Engineer: A tyrosine sits in a loop beside a helix on our target, a minor tail protein from unclassified Zierdtviridae. The binder is a nanobody, numbered sequentially rather than by an antibody scheme.

The target sequence: MAERVYRRDVERVFAQWVAAGREVGALAALDDGERYGIAPGSDANGIAWTVVTVSAHTGGSRVPSLGVPYLGRTARTAHDVLASMLAAWRMIIDNERAARSTGGK

The starting nanobody: QVQLVETGGGLVQAGGSLRLSCAASGNISRIFSDGWFRQAPGKQRELVAAIFINGQTEYADSVKGRFTISRDNTKGSVYLQMNSLKPEDTAVYYCAAIIFSRRGRFRAYWGRGTQVTVSS

Modelled complex:
Amino acid sequence: MAERVYRRDVERVFAQWVAAGREVGALAALDDGERYGIAPGSDANGIAWTVVTVSAHTGGSRVPSLGVPYLGRTARTAHDVLASMLAAWRMIIDNERAARSTGGK
Amino acid sequence: QVQLVETGGGLVQAGGSLRLSCAASGNISRIFSDGWFRQAPGKQRELVAAIFINGQTEYADSVKGRFTISRDNTKGSVYLQMNSLKPEDTAVYYCAAIIFSRRGRFRAYWGRGTQVTVSS
């Protein structure tokens, strides 16, 4: 039986996803005092998990923008989608490291 | 640089079918997620269907069992098969894509929309 996916599970994979996304250049550097976050949002269909930016100055988060991916309506979907993106990004990182090692000796 | 173009909209009688297509131009294949959204006059834009990088799909409750999203990775096209159409499906339908570029960057893109009108 598959275990329930909690918010903390999504947040754990999200942190890894942000780090990898920055390394591959898929996620832009943010202004000082901002960080990437994840929150359930809402749309006409109810709750939707989205990537947001969080301001250290106000503590508030912004509604999803054009540059922020929709991650699905459930914690399990958001977790699994983030994990799949992370795996794709890690493959790119590993390939780039291998290429540098071969060429940079 | 990337443009999304919707085709396949039009006028159809209730109970009929339409197939929407969304093609991306440019040299970037879709990798992460694609979706169809719709907006009827005076209403908020809503998700109709999504297909994610891992192949999972999600549908609005109002279209489950009637609509099917699919993706052709060789063509880089996304489709929405709409069966058993109802007048409440009348809306402008937009495709949206999150595209992974060669440098690892991704961006969200929206098409201009295509009108679907279902007459009783």

Analyst: That is the target's Tyr70, initially flanked by the binder's Leu47, Ala50, Phe52 and Glu58. Every structure and binding effect here is a computed best guess, and none is measured. Each candidate edits the incumbent, the best design so far.

Engineer: Take serine 33 to arginine, alanine 50 to tryptophan and asparagine 54 to glutamine. Alanine packs against the target's Tyr70, serine grazes it, and asparagine brushes Asp80, Val81 and Ser84. Briefly, the effect on binding?

Analyst: A large predicted impairment, with no reliable pose. All three side chains grow, perhaps crowding Tyr70 and the helix. The starting design stays.

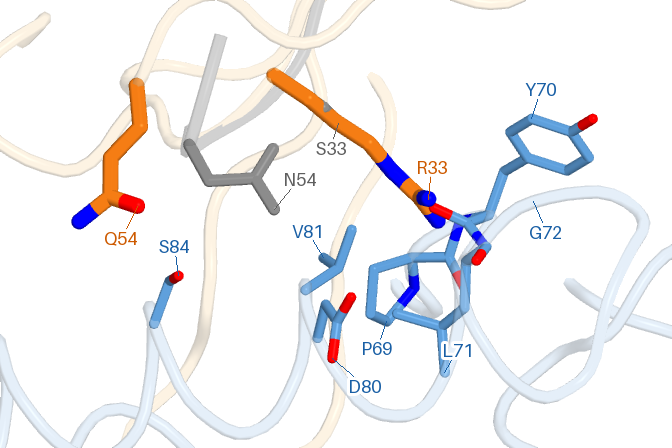
Asparagine 54 to glutamine and serine 33 to arginine, overlaid on the earlier pose near Tyr70 and Asp80, with old side chains gray, new ones orange and target residues blue. Only one of the repeated predictions is pictured each time, with dashes for its possible hydrogen bonds; only those that persist from model to model count as bonds in the text.

Engineer: In CDR3, arginine 105 to tyrosine and alanine 108 to isoleucine. Arginine skims the target's Ala26, while alanine rests on Leu66 with a backbone hydrogen bond. Upgrade or downgrade?

Analyst: A predicted downgrade, and the placement becomes uncertain. Branched isoleucine may disturb that backbone pairing.

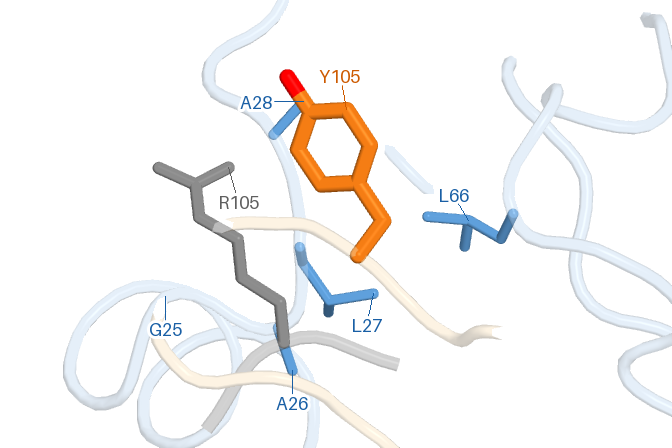
Arginine 105 to tyrosine near the target's Ala26 and Leu66.

Engineer: Any binding benefit from phenylalanine 32 to leucine, glutamine 56 to asparagine and isoleucine 98 to glutamate? Respectively, they touch the target's Met85, graze Thr77 and Asp80, and rest on Pro69.

Analyst: Yes, a large predicted benefit, and all three carry forward. The pose shifts. The binder's Leu32 keeps Met85, Asn56 hydrogen-bonds to Thr77, and Glu98 bonds to Tyr70's backbone. Its Asn54 also gains a bond to Asp80. Satisfying these polar groups plausibly helps, though no single edit earns the credit.

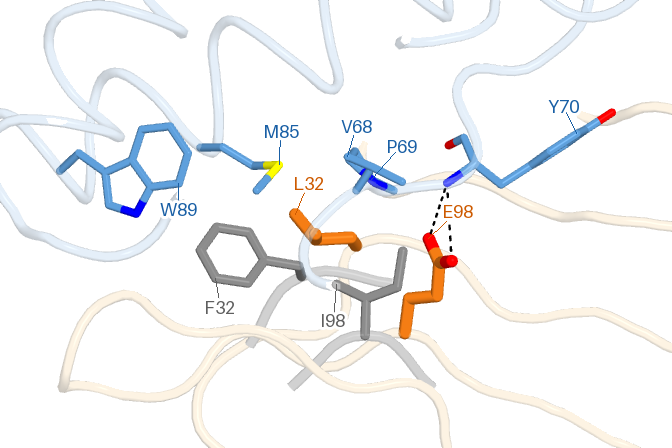
Phenylalanine 32 to leucine and isoleucine 98 to glutamate near the target's Pro69, Tyr70 and Met85.

Engineer: Consider glutamate 98 to alanine, glycine 104 to alanine and phenylalanine 106 to arginine. Glutamate holds the target's Tyr70 backbone, glycine's backbone bonds to Trp89, and phenylalanine covers Gly67, Val68, Pro69 and Met85. Your best estimate?

Analyst: Binding weakens greatly, by this estimate, and no trustworthy pose emerges. Alanine cannot replace glutamate's bond, and arginine probably suits that greasy patch poorly.

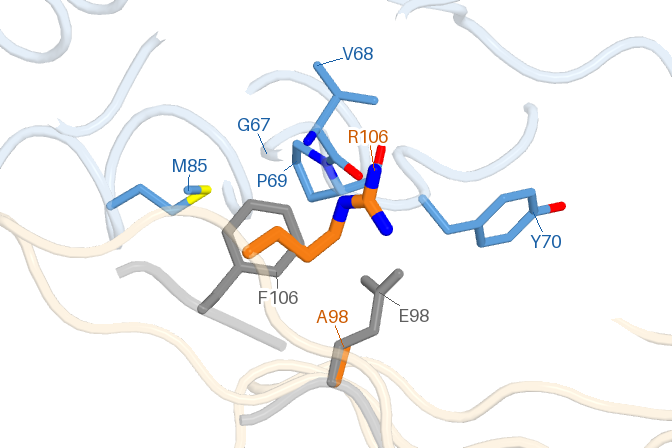
Phenylalanine 106 to arginine and glutamate 98 to alanine, overlaid on the earlier pose near the target's Val68, Pro69 and Tyr70.

Engineer: What about phenylalanine 52 to leucine and phenylalanine 106 to isoleucine? The first lies on the target's Tyr70, Gly72 and Thr77, the second on that greasy patch.

Analyst: Predicted binding suffers. The binder's Leu52 trades Gly72 for Val81, and Ile106 loses Gly67. Flat rings may cover these glycines better than branched chains do.

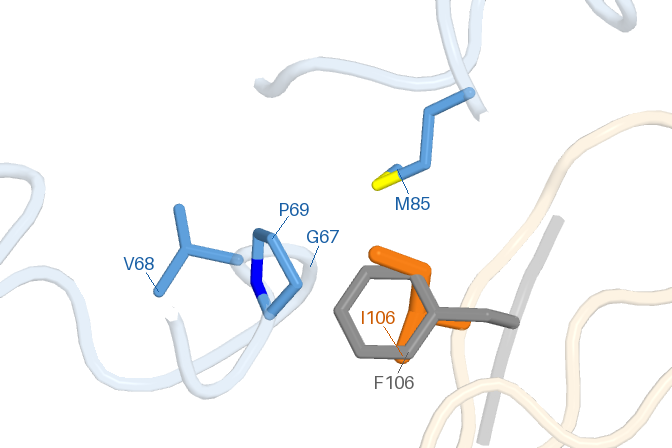
Phenylalanine 106 to isoleucine near the target's Gly67, Val68, Pro69 and Met85.

Engineer: Is isoleucine 53 to serine with glutamate 98 to isoleucine an upgrade or a downgrade? Isoleucine touches the target's Ser84; glutamate contacts Pro69 and bonds to Tyr70's backbone.

Analyst: A steep predicted downgrade, without a dependable pose. Restoring the original isoleucine at 98 forfeits the hydrogen bond, while serine offers the helix less packing surface. Either could matter.

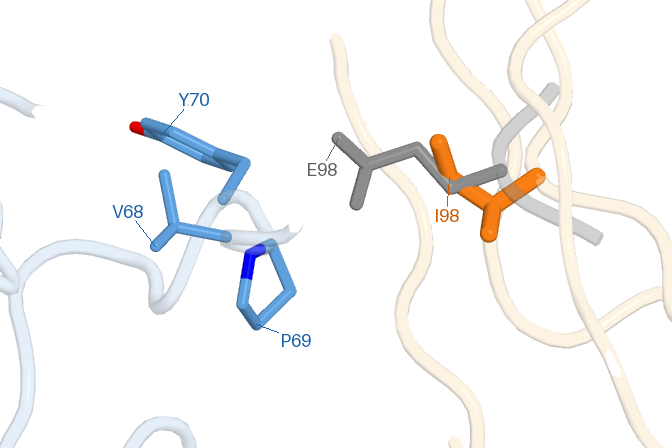
Glutamate 98 to isoleucine, overlaid on the earlier pose near the target's Pro69 and Tyr70.

Engineer: Any benefit from arginine 30 to asparagine, glutamate 98 to valine and phenylalanine 106 to glycine? Arginine bonds to the target's Ser84 backbone; the others hold Tyr70 and the greasy patch.

Analyst: None; a major liability is predicted. The pose moves and the binder's Asn30 disengages. Its Val98 touches Pro69 and Met85 without the hydrogen bond, and Gly106 only skims Ala26 and Trp89. Losing polar anchors and a ring together is the likely cost.

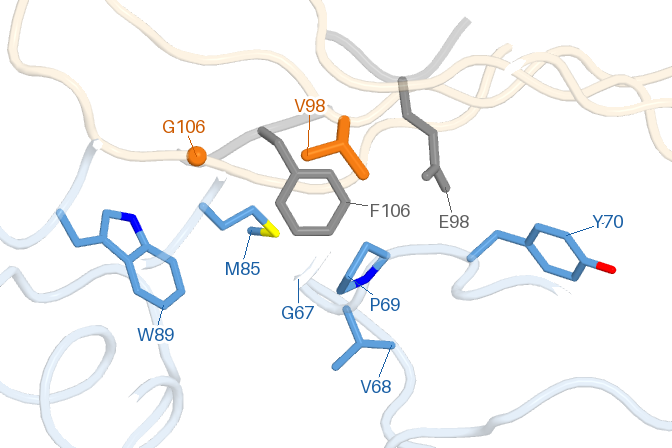
Phenylalanine 106 to glycine and glutamate 98 to valine near the target's Pro69, Tyr70 and Met85.

Engineer: Does serine 29 to glycine with asparagine 56 to glutamate strengthen, weaken or preserve binding? Serine has no lasting contact; asparagine bonds to the target's Thr77.

Analyst: Strengthens it, by this estimate, so both edits join the incumbent. The binder's Gly29 stays clear and Glu56 only grazes Thr77, while its Ile53 moves from Ser84 to Val81. These contacts don't explain the gain.

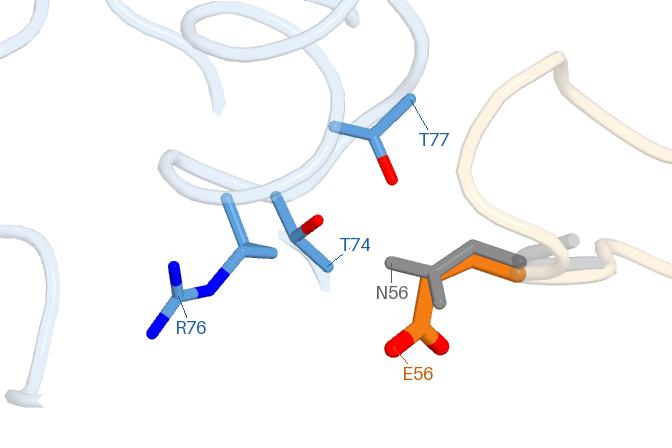
Asparagine 56 to glutamate near the target's Thr74, Arg76 and Thr77.

Engineer: Briefly, arginine 30 to asparagine plus phenylalanine 52 to leucine? Arginine bonds to the target's Ser84, and phenylalanine spans Tyr70, Gly72 and Thr77.

Analyst: That sharply impairs predicted binding. The binder's Asn30, probably too short, loses Ser84, and Leu52 leaves Tyr70 and Gly72, touching only Thr77 and Val81. Its Glu56 also approaches the like-charged Asp80.

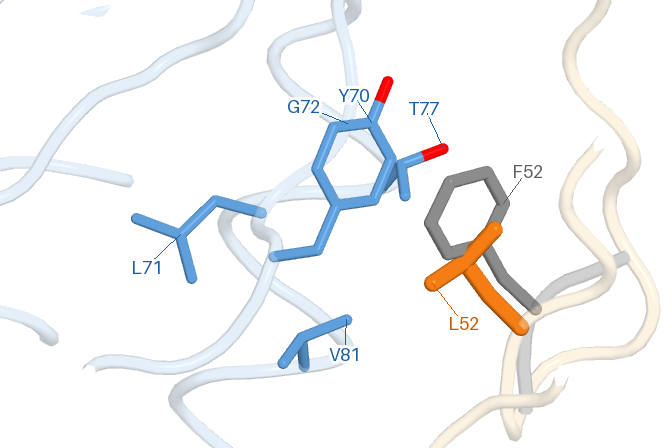
Phenylalanine 52 to leucine near the target's Tyr70, Gly72, Thr77 and Val81.

Engineer: How does asparagine 54 to leucine with phenylalanine 100 to tyrosine rate? Asparagine bonds to the target's Thr77 and Asp80; phenylalanine lies against Met85, Ala88 and Trp89.

Analyst: A predicted downgrade. The binder's Leu54 touches Asp80 but cannot hydrogen-bond through its side chain. Its Tyr100 keeps only Ala88, perhaps because a hydroxyl fits this nonpolar helix face badly.

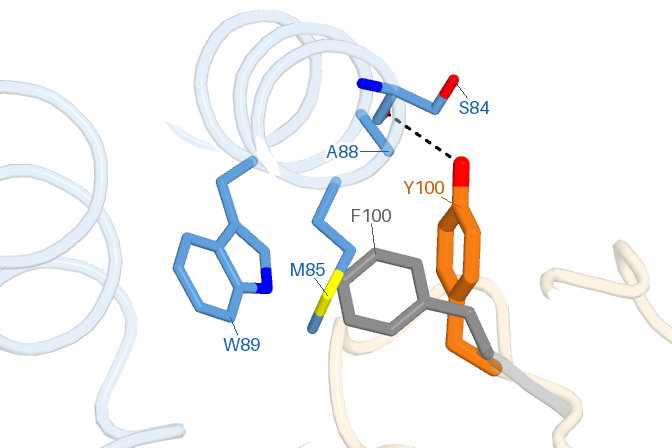
Phenylalanine 100 to tyrosine near the target's Met85, Ala88 and Trp89.

Engineer: Any benefit from leucine 32 to proline, phenylalanine 100 to proline and phenylalanine 106 to histidine? They cover the target's Val81 and Met85, that nonpolar face, and Gly67 through Pro69, respectively.

Analyst: None; the model predicts a heavy loss. Both prolines keep those contacts but may strain their loops. The binder's His106 leaves Gly67 and Pro69 for Ala26 and Met85, and its Arg30 releases Ser84.

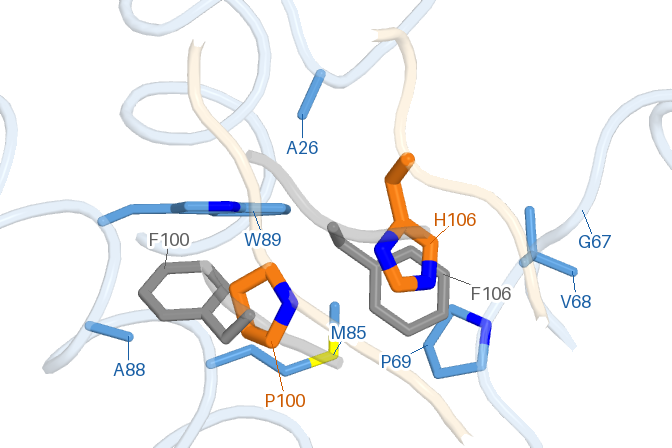
Phenylalanine 106 to histidine and phenylalanine 100 to proline near the target's Ala26, Pro69 and Trp89, with the old binder overlaid on the new pose.

Engineer: Your estimate for leucine 32 to methionine, asparagine 54 to threonine and glutamate 98 to valine? Leucine touches the target's Val81 and Met85, asparagine bonds to Thr77 and Asp80, and glutamate to Tyr70's backbone.

Analyst: Much weaker binding, by this estimate, with no credible pose. Valine cannot make glutamate's bond, and threonine may not reach asparagine's partners.

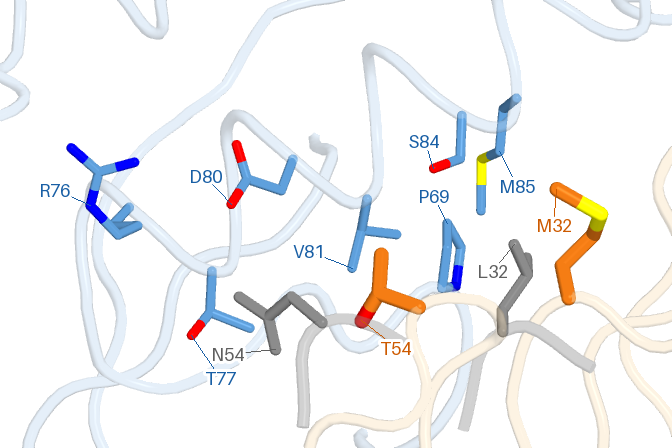
Leucine 32 to methionine and asparagine 54 to threonine near the target's Thr77, Asp80, Val81 and Met85.

Engineer: Briefly, arginine 30 to threonine, phenylalanine 52 to aspartate and isoleucine 53 to glutamine? These hold the target's Ser84, the surface around Tyr70, and Val81.

Analyst: Predicted binding is badly impaired, and the pose is unresolved. Burying aspartate's charge where a ring sat is probably costly, though the other edits may contribute.

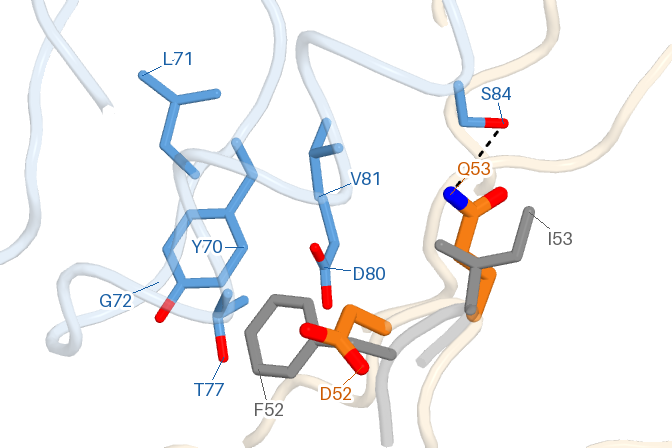
Phenylalanine 52 to aspartate and isoleucine 53 to glutamine near the target's Tyr70, Thr77 and Val81.

Engineer: Upgrade or downgrade for isoleucine 31 to threonine with phenylalanine 100 to isoleucine? The first has no stable contact; the second meets the target's Met85, Ala88 and Trp89.

Analyst: A predicted upgrade, and the new incumbent. The binder's Ile100 keeps those partners, Thr31 stays clear, and Leu47 regains Tyr70. That face apparently needs no aromatic partner, although the contacts leave the gain largely unexplained.

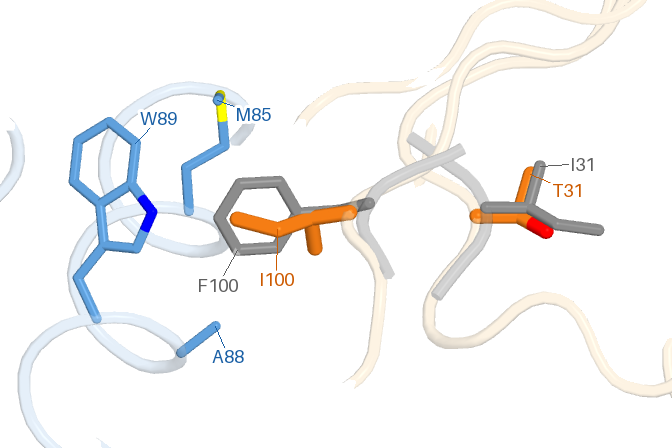
Phenylalanine 100 to isoleucine and isoleucine 31 to threonine near the target's Met85, Ala88 and Trp89.

Engineer: Any benefit from leucine 32 to isoleucine, asparagine 54 to histidine and tyrosine 59 to arginine? Leucine touches the target's Val81 and Met85, asparagine bonds to Thr77 and Asp80, and tyrosine brushes Arg73.

Analyst: None; it is a predicted liability. The binder's Ile32 and Arg59 make much the same contacts, but His54 rests on Asp80 without asparagine's hydrogen bonds, the likeliest cause.

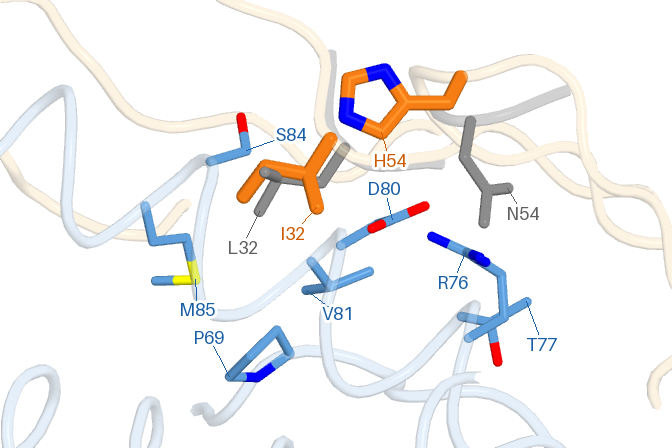
Leucine 32 to isoleucine and asparagine 54 to histidine near the target's Thr77, Asp80, Val81 and Met85.

Engineer: Would phenylalanine 52 to glutamine with arginine 105 to methionine strengthen, weaken or preserve binding? Phenylalanine covers the target's Tyr70, Gly72 and Thr77; arginine touches Ala26.

Analyst: Weaken it substantially, by this estimate. The binder's Met105 retains Ala26, but Gln52 keeps only Thr77, and Leu47 loses Tyr70. The ring probably supports the packing around it.

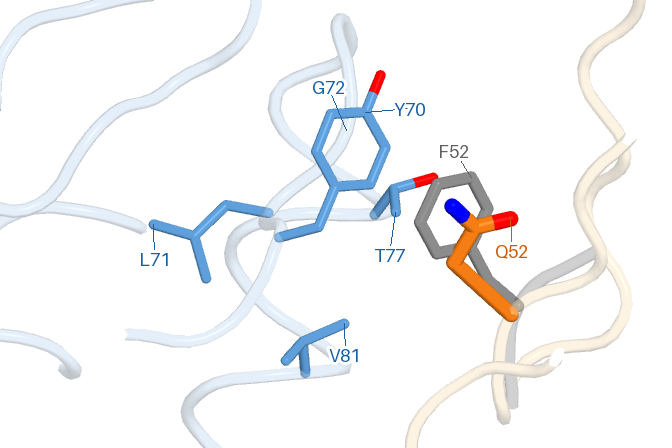
Phenylalanine 52 to glutamine near the target's Tyr70, Gly72 and Thr77.

Engineer: Briefly, glutamate 58 to aspartate, glutamate 98 to leucine and glycine 104 to arginine? Both glutamates bond to the target's Tyr70, the first also salt-bridges Arg73, and glycine's backbone bonds to Trp89.

Analyst: A severe predicted impairment, with no convincing pose. Aspartate keeps the charge but may fall short, leucine cannot replace the bond, and arginine may crowd Trp89.

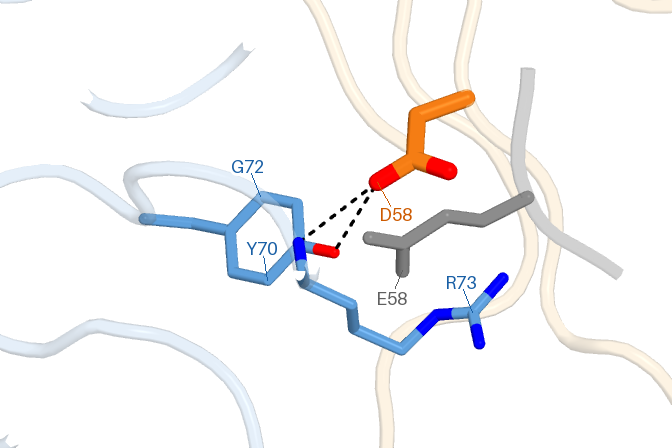
Glutamate 58 to aspartate near the target's Tyr70, Gly72 and Arg73.

Engineer: Which design comes out best?

Analyst: The incumbent carrying Gly29, Thr31, Leu32, Glu56, Glu98 and Ile100. It is predicted to bind far better than the start, with a confidently modelled interface.

Its sequence: QVQLVETGGGLVQAGGSLRLSCAASGNIGRTLSDGWFRQAPGKQRELVAAIFINGETEYADSVKGRFTISRDNTKGSVYLQMNSLKPEDTAVYYCAAEIISRRGRFRAYWGRGTQVTVSS

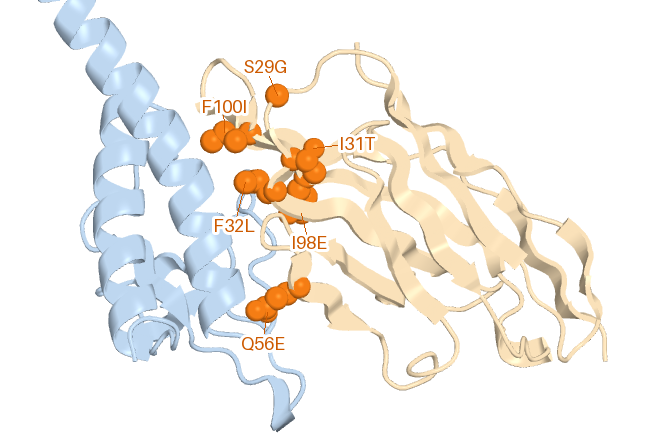
The final complex, target pale blue and binder pale orange, with side chains that differ from the start as orange spheres.

Engineer: What does this target want from a binder?

Analyst: The predictions favor surrounding its Tyr70 with the binder's Leu47, an aromatic ring at 52, and glutamates at 58 and 98 that reach Arg73 and Tyr70's backbone, respectively. Along the target's helix, they favor asparagine at 54 for Thr77 and Asp80, and nonpolar side chains at 32 and 100 against Val81, Met85, Ala88 and Trp89. In the final model, the binder's Glu56 also bonds to Thr74 and Thr77, Gly104 holds Trp89, and Phe106 covers Gly67 through Pro69.

They disfavor replacing the phenylalanines at 52 and 106, putting nonpolar residues at 98, giving up the hydrogen bonds at 54, and placing prolines at 32 and 100. Since every candidate combines edits, each preference remains an inference.